Engineer: A tryptophan on a loop marks this site on cystatin, our target, from Colubroidea snakes.

The target sequence is: IPGGLSPRDVTDPDVQEAAAFAVEKYNAGSKNDYYFKERRVVEAQSQVVSGVKYYLMMELLKTTCKKTVGRPKGYQEIQNCNLPPENQQEEITCRFEVWSRPWLPSTSLTK

The starting minibinder, 89 residues long, is: DFIFMRKLREVARFLKENNFTYLGGEPLAWRIPEKAEKLAELRRKIRKRGLTEGATVKKDGGAYFYITPNMVIAVFAQDDSLYVLVEKP

Co-folded model of the target and the binder:
């Protein structure tokens, strides 16, 4: 089978773009009333198939921004949200699968 | 699609002439054992053959994608081999 998993540098712009997409999709699908923002990408792998699949392990932090009726926040707006005081911070670790076909928009999230 | 099949025959002929092994699959895949450093040379040969005429080139995940309305060709190196994948957009 062509295109096994390849480790990726978490600072790679392609990885950063996939991570931003994952954060947006996580928040869109989450039942939590507050936005979670990216703390960091812990690990990244990719696979060339029909396009590229990214497998990301990410740490997210709960913010003080509450989700409202209307237009959801985009990645940059989410990253600008304030965090609660340190002793009240909530961190989660998530695994994401982002499927990017450069001729199409990205479409998939595992968690 | 007559345009896709015509172009596919051209790509398949080029790959056979250059000793690639057809793997089949979806997307259609070919492989040749080769050093990753030869990827640039493979890309030049593909372009010189005219296989990328009219294509937008995008690099993603270490692969080069040649995108036309009728065909996507992906070219990349992995595990001491070079790969060429072909599919409809």
């Amino acid at each position: 089978i062509p295109g096994g998993l390849s480790p990726r540098d978490v600072t790679d712009p392609d990885v950063q773009e996939a991570a931003a997409f994952a954060v947006e999709k996580y928040n869109a699908g989450s039942k939590n009333d507050y936005y979670f923002k990216e703390r960091r990408v812990v690990e990244a792998q990719s696979q060339v198939v029909s396009g590229v699949k990214y497998y990301l392990m990410m740490e997210l932090l709960k913010t003080t921004c509450k989700k409202t009726v209307g237009r959801p926040k985009g990645y940059q707006e989410i990253q600008n949200c304030n965090l609660p005081p340190e002793n009240q911070q909530e961190e989660i670790t998530c695994r994401f699968e982002v499927w990017s076909r450069p001729w199409l928009p990205s479409t998939s999230l595992t968690k | 699609d007559f345009i896709f099949m015509r172009k596919l025959r051209e790509v398949a002929r080029f790959l056979k002439e250059n000793n690639f092994t057809y793997l089949g699959g979806e997307p259609l895949a070919w492989r040749i054992p080769e050093k990753a450093e030869k990827l640039a040379e493979l890309r030049r040969k593909i372009r010189k053959r005219g296989l990328t005429e009219g294509a937008t080139v995008k690099k993603d995940g270490g692969a080069y994608f040649y995108i036309t309305p009728n065909m996507v060709i992906a070219v990349f190196a992995q595990d001491d081999s070079l790969y060429v994948l072909v599919e409809k957009p």

How do they meet?

Analyst: All structures and binding effects here are model predictions, not experimental findings. That tryptophan, target W103, lies against binder F65, I67, V72, E87 and P89. The binder's strands also cover the target's V48 to V52 stretch and reach its N-terminal P2, G3 and G4. Binder D60 and G61 sit by target D14 and Y54.

Engineer: What happens with binder mutations G61L, in a loop, and E87D, on strand 6?

Analyst: Predicted binding is greatly reduced, so the starting design stays. G61 hydrogen-bonds through its backbone to target D14 and Y54, while E87 bonds to target S50 and rests against W103. The variant cannot be placed reliably. Leucine may crowd the loop, or the shorter aspartate may fall short of its partner.

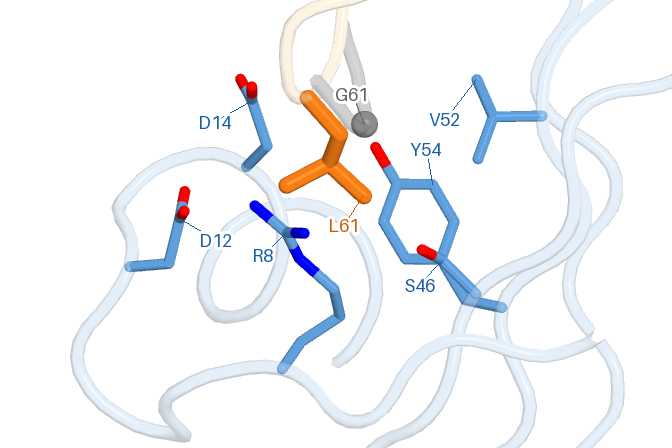
Binder G61L is shown near target R8, D14 and Y54, with the old side chain gray, the new one orange and target residues blue. Each close-up shows one of several predicted models, with close polar atoms joined by dashes; the text follows the consensus of the predictions, so the two can differ.

Engineer: And D60E on strand 3, with F76Y on strand 5?

Analyst: Predicted binding is improved, making this the best design so far. E60 keeps the hydrogen bonds to target Y54 and S100, adds contact with P102, and no longer puts its negative charge close to D14. Y76 touches target V48 as phenylalanine does, and binder G61 loses its bond to target Y54. Glutamate's extra carbon plausibly eases repulsion, though either mutation could contribute.

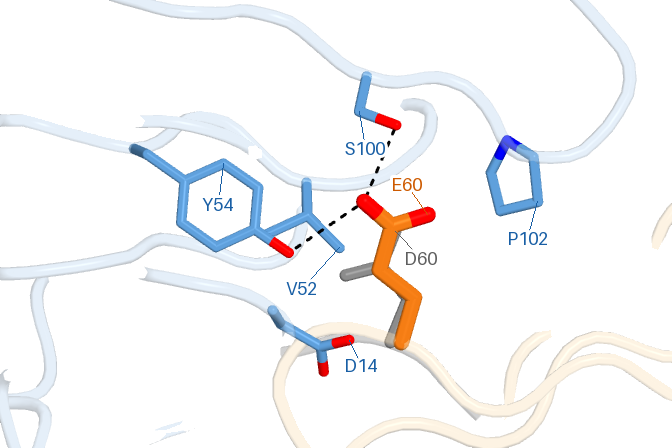
Binder D60E is shown with target D14, Y54, S100 and P102.

Engineer: What about P89L, at the binder's C-terminus?

Analyst: Predicted binding is essentially unchanged, and proline stays. Either residue lies against target W103, while binder E87 loses its contact with that ring in the variant. The larger hydrophobic side chain seems to offer no net advantage.

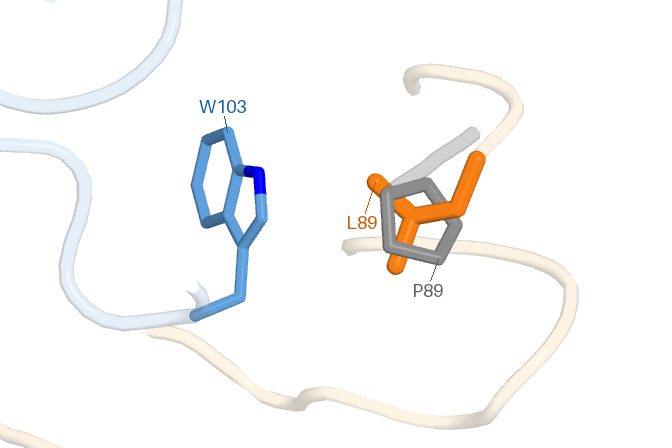
Binder P89L appears beside target W103.

Engineer: How does K58Y on strand 3 fare with A63M on strand 4?

Analyst: The pair brings a large predicted loss and is dropped. K58 touches target P102 and hydrogen-bonds to its backbone, and A63 touches target V48. No dependable arrangement emerges for the variant, so a lost bond or crowding by the bulkier residues is only conjecture.

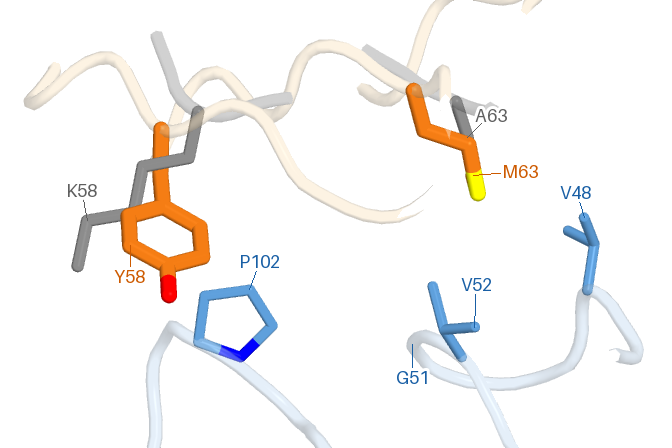
Binder K58Y and A63M are shown with target V48, V52 and P102.

Engineer: Suppose we combine I67A on strand 4 and Q78E on strand 5?

Analyst: Predicted binding is weaker, and neither is kept. I67 reaches target P102 and W103, whereas alanine reaches only W103. Q78 hydrogen-bonds to target S6 and the G4 backbone, but glutamate, lacking the amide donor, merely grazes I1 and G4. Binder K58 also loses its bond and P89 its tryptophan contact. A new contact between binder L23 and target P2 apparently cannot compensate.

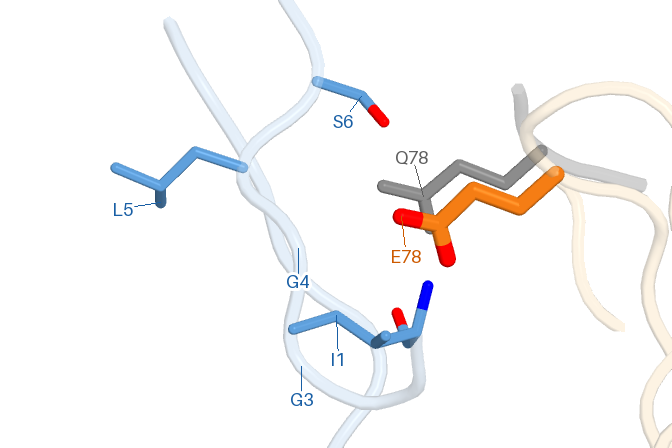
Binder Q78E is shown with target I1, G4 and S6.

Engineer: What if A63M is paired with Q78Y?

Analyst: That variant is inferior by the score and is set aside. M63 still touches target V48. Y78 keeps the bond to the target's G4 backbone and lies against P2 and G3, but gives up the S6 bond. Binder P27 trades target V49 for I1, and binder P89 leaves target W103. These losses may outweigh the added aromatic packing.

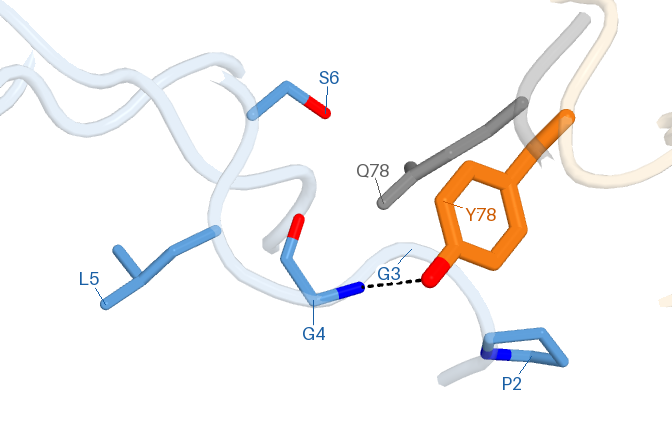
Binder Q78Y appears beside target P2, G3, G4 and S6.

Engineer: What do E60D and E87R do together?

Analyst: Predicted binding is far weaker, so both glutamates stay. E60 bonds to target Y54 and S100, and E87 to target S50, but the variant has no trustworthy placement to compare. Aspartate might restore the repulsion from target D14, while arginine reverses the charge beside S50.

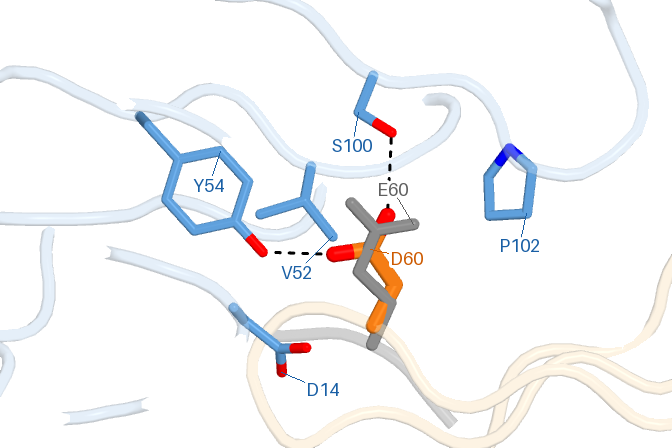
Binder E60D is shown with target D14, Y54 and S100.

Engineer: And F65L alone, on strand 4?

Analyst: It causes a large predicted loss, and phenylalanine stays. F65 spans target G51, V52, P102 and W103, while leucine reaches only P102. Binder K58 also loses its bond to target P102, and binder I67 its contact there. The broad, flat ring appears to bridge two target loops in a way leucine cannot.

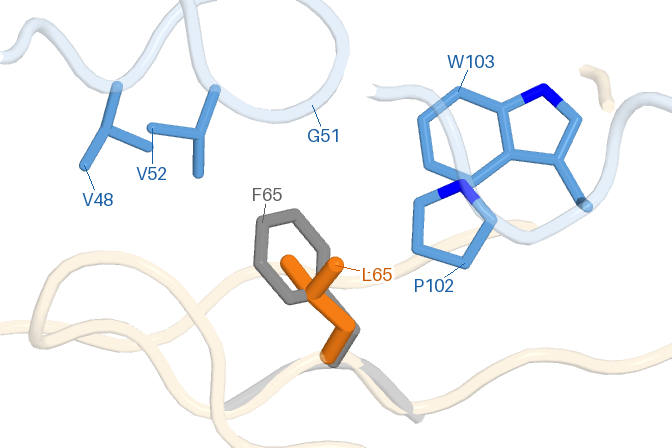
Binder F65L is shown among target G51, V52, P102 and W103.

Engineer: How about F65M with I67Q?

Analyst: This variant is far inferior by the score and is discarded. F65 and I67 form a nonpolar surface against target P102 and W103. Flexible methionine and polar glutamine probably match those rings poorly, although the modelled complex is too uncertain to show new contacts.

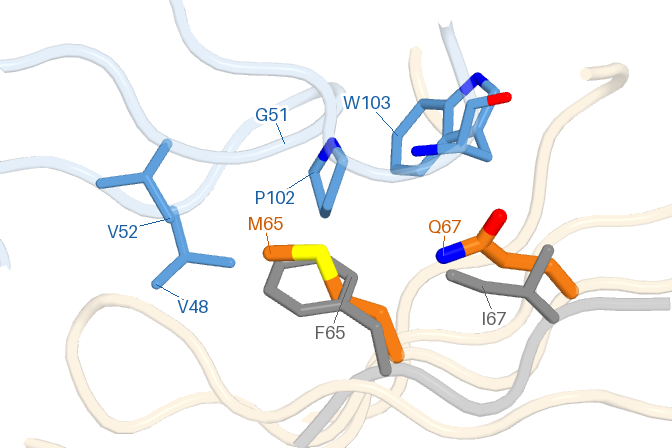
Binder F65M and I67Q appear with target V52, P102 and W103.

Engineer: What does E87K do by itself?

Analyst: Predicted binding is sharply reduced, so E87 remains. Lysine still lies against target S50 and W103, but the hydrogen bond to S50 disappears, as does binder P89's contact with the tryptophan. Contact alone seems insufficient here, which suggests a need for a hydrogen-bond acceptor, a negative charge, or both.

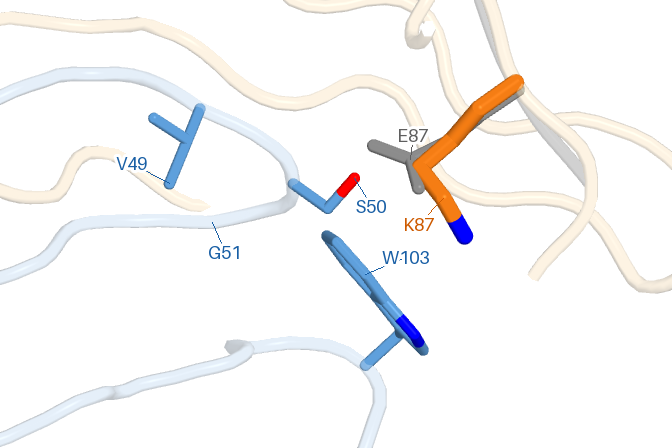
Binder E87K is shown beside target S50 and W103.

Engineer: And K58H?

Analyst: Predicted binding is about the same, and lysine is retained. Histidine keeps the contact with target P102 without bonding to its backbone, which suggests that this hydrogen bond contributes little.

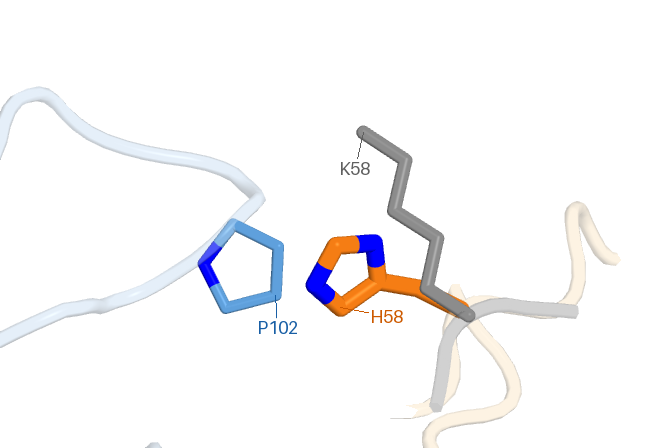
Binder K58H appears next to target P102.

Engineer: What comes of A63V?

Analyst: It gives a predicted gain and joins the best design so far. Like alanine, valine touches target V48. Nearby, the backbone of binder G61 gains a hydrogen bond to target R8, while binder E60 loses contact with target V52. Valine's branched side chain suits a strand and may settle the adjoining loop, so the benefit could be indirect.

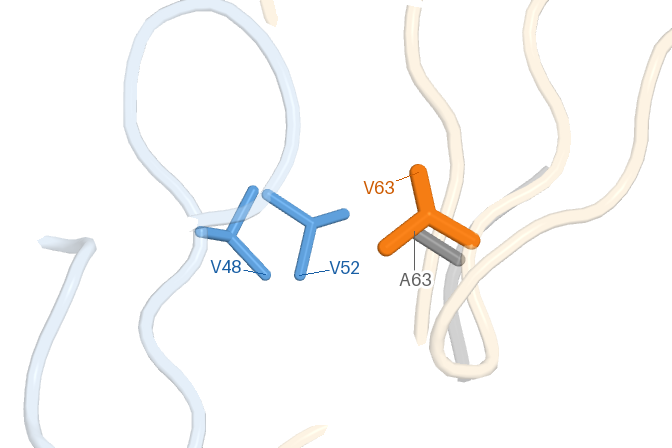
Binder A63V is shown with target V48 and V52.

Engineer: How does G61A fare with L85Q, on strand 6?

Analyst: Predicted binding is stronger, and both mutations are carried forward. A61 keeps the backbone bonds to target R8 and D14 and adds packing against V52 and Y54. Q85 exchanges leucine's contact with target P2 for a hydrogen bond to the V49 backbone. Binder E60 shifts its packing from target P102 to Y54. A methyl filling a small space and an amide finding a partner could each help, but their effects cannot be separated.

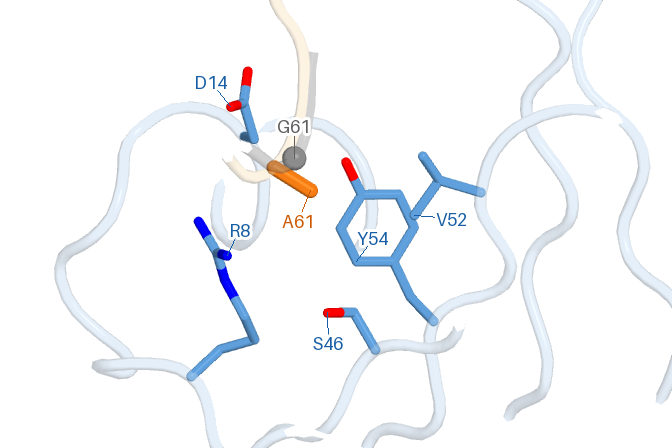
Binder G61A is shown among target R8, D14, V52 and Y54.

Engineer: What about E60M with V63F?

Analyst: Predicted binding is much weaker than for the best design so far, and neither is adopted. E60 bonds to target Y54 and S100, and V63 now only brushes target V48. The variant finds no reliable fit. Methionine cannot reproduce those bonds, and phenylalanine may be too large.

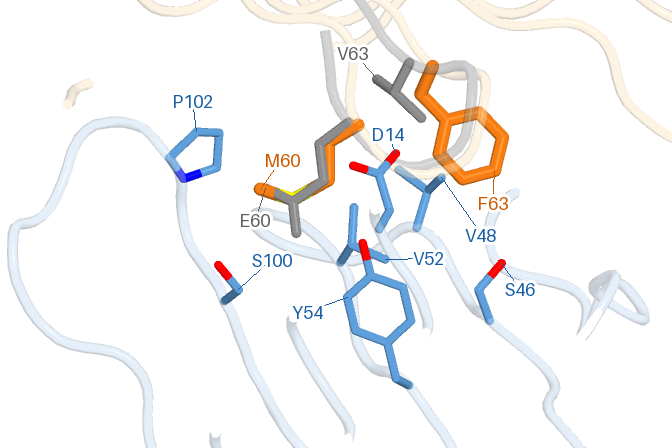
Binder E60M and V63F appear with target V48, Y54 and S100.

Engineer: And E60D with E87L?

Analyst: The result is a large predicted loss, so the pair is dropped. D60 keeps the bonds to target Y54 and S100 but brings its charge close to D14 again. L87 touches target S50 and W103 without the serine bond, and binder Q85 loses its bond to target V49. Repulsion and missing bonds probably outweigh binder L23's new contact with target P2.

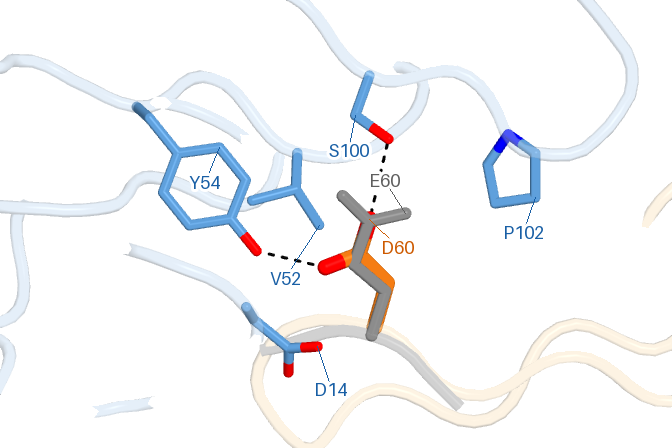
Binder E60D is shown near target D14, V52, Y54 and S100.

Engineer: What happens with E60T and A61F?

Analyst: The variant is far inferior by the score and is not kept. T60 touches target D14, V52 and Y54 but lacks glutamate's bonds to Y54 and S100. F61 spreads further than alanine, reaching target D12, V15 and S46, yet loses the backbone bond to R8. Binder K58 loses its bond too. Broader contact apparently does not replace this polar network.

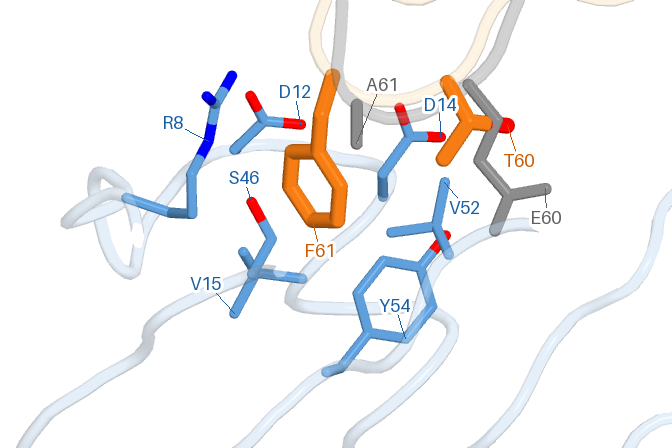
Binder E60T and A61F appear among target R8, D14, V52 and Y54.

Engineer: How does E87Q do alone?

Analyst: Predicted binding is reduced, and glutamate stays. Glutamine preserves the bond to target S50 and the packing against S50 and W103. Elsewhere, binder L23 gains target P2 and binder Q78 loses target G3. The contacts do not clearly explain the loss, so the negative charge itself may matter.

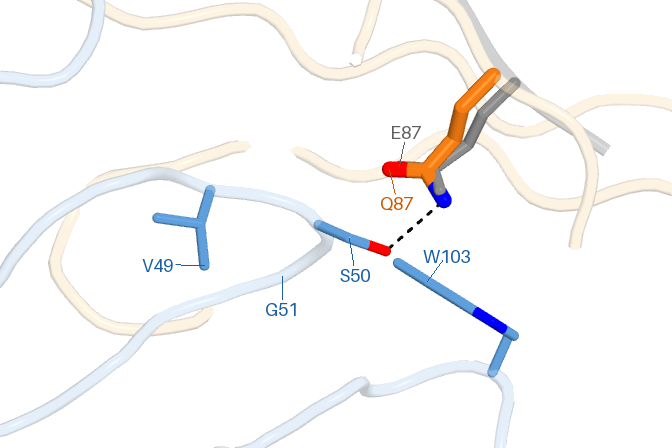
Binder E87Q is shown with target S50 and W103.

Engineer: Suppose E60Q accompanies E87L?

Analyst: Predicted binding is greatly reduced, and neither is retained. Q60 still bonds to target Y54 and S100, with its packing moving from Y54 to V52. L87 touches only target W103, and binder Q85 loses its bond to target V49. The lost bonds along strand 6 are a plausible cause, though removing the charge at binder position 60 may contribute.

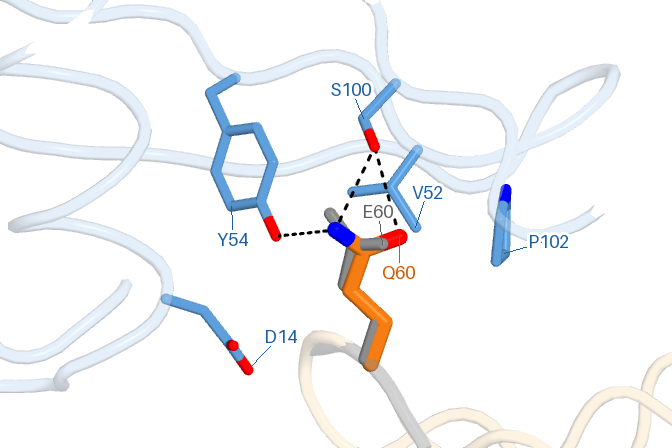
Binder E60Q appears with target D14, V52, Y54 and S100.

Engineer: And A61R with Y83F, on strand 6?

Analyst: They bring a large predicted loss and are set aside. R61 forms hydrogen bonds to target S6 and S46 and keeps the backbone bond to D14. However, it loses alanine's bond to target R8 and packing on Y54, and puts a positive charge near R8. F83 touches target P2 as tyrosine does, while binder Q78 loses its bond to target S6. Repulsion and bulk may be responsible, but Y83F cannot be excluded.

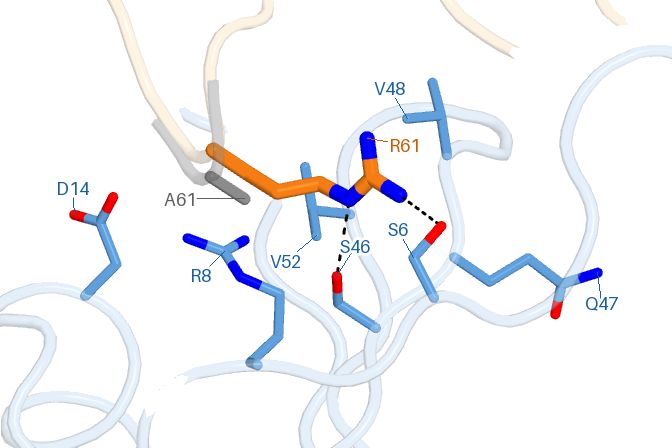
Binder A61R is shown among target S6, R8, D14 and S46.

Engineer: Which design is best overall?

Analyst: The one carrying D60E, G61A, A63V, F76Y and L85Q. Its predicted binding is much stronger than the starting design's, and its interface is modelled with confidence.

Its sequence is: DFIFMRKLREVARFLKENNFTYLGGEPLAWRIPEKAEKLAELRRKIRKRGLTEGATVKKEAGVYFYITPNMVIAVYAQDDSLYVQVEKP

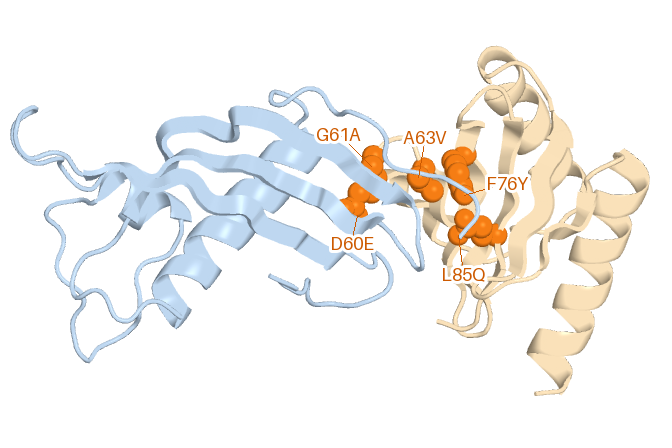
The whole final complex shows the target in pale blue, the binder in pale orange and side chains that differ from the start as orange spheres.

Engineer: So what does this target want from a binder?

Analyst: The predictions favor a nonpolar center bordered by well-placed hydrogen bonds. Aromatic binder F65 spans target G51, V52, P102 and W103, while binder I67, V72 and P89 also meet the tryptophan. Glutamate is favored at binder position 60, bonding to target Y54 and S100, and at 87, bonding to target S50. Binder Q78 and Q85 offer amides to the target backbone at G4 and V49. Compact side chains suit binder positions 61 and 63, and binder Y76 covers target V48. Of the retained mutations, only A63V shows its predicted gain in isolation.

The predictions tolerate K58H and P89L without rewarding them. They disfavor losing the binder's F65 ring or replacing E87, even with glutamine. On the less direct evidence of paired mutations, they also argue against bulky residues at binder positions 61 and 63, a shorter or uncharged residue at 60, and like charges close to target R8 or D14.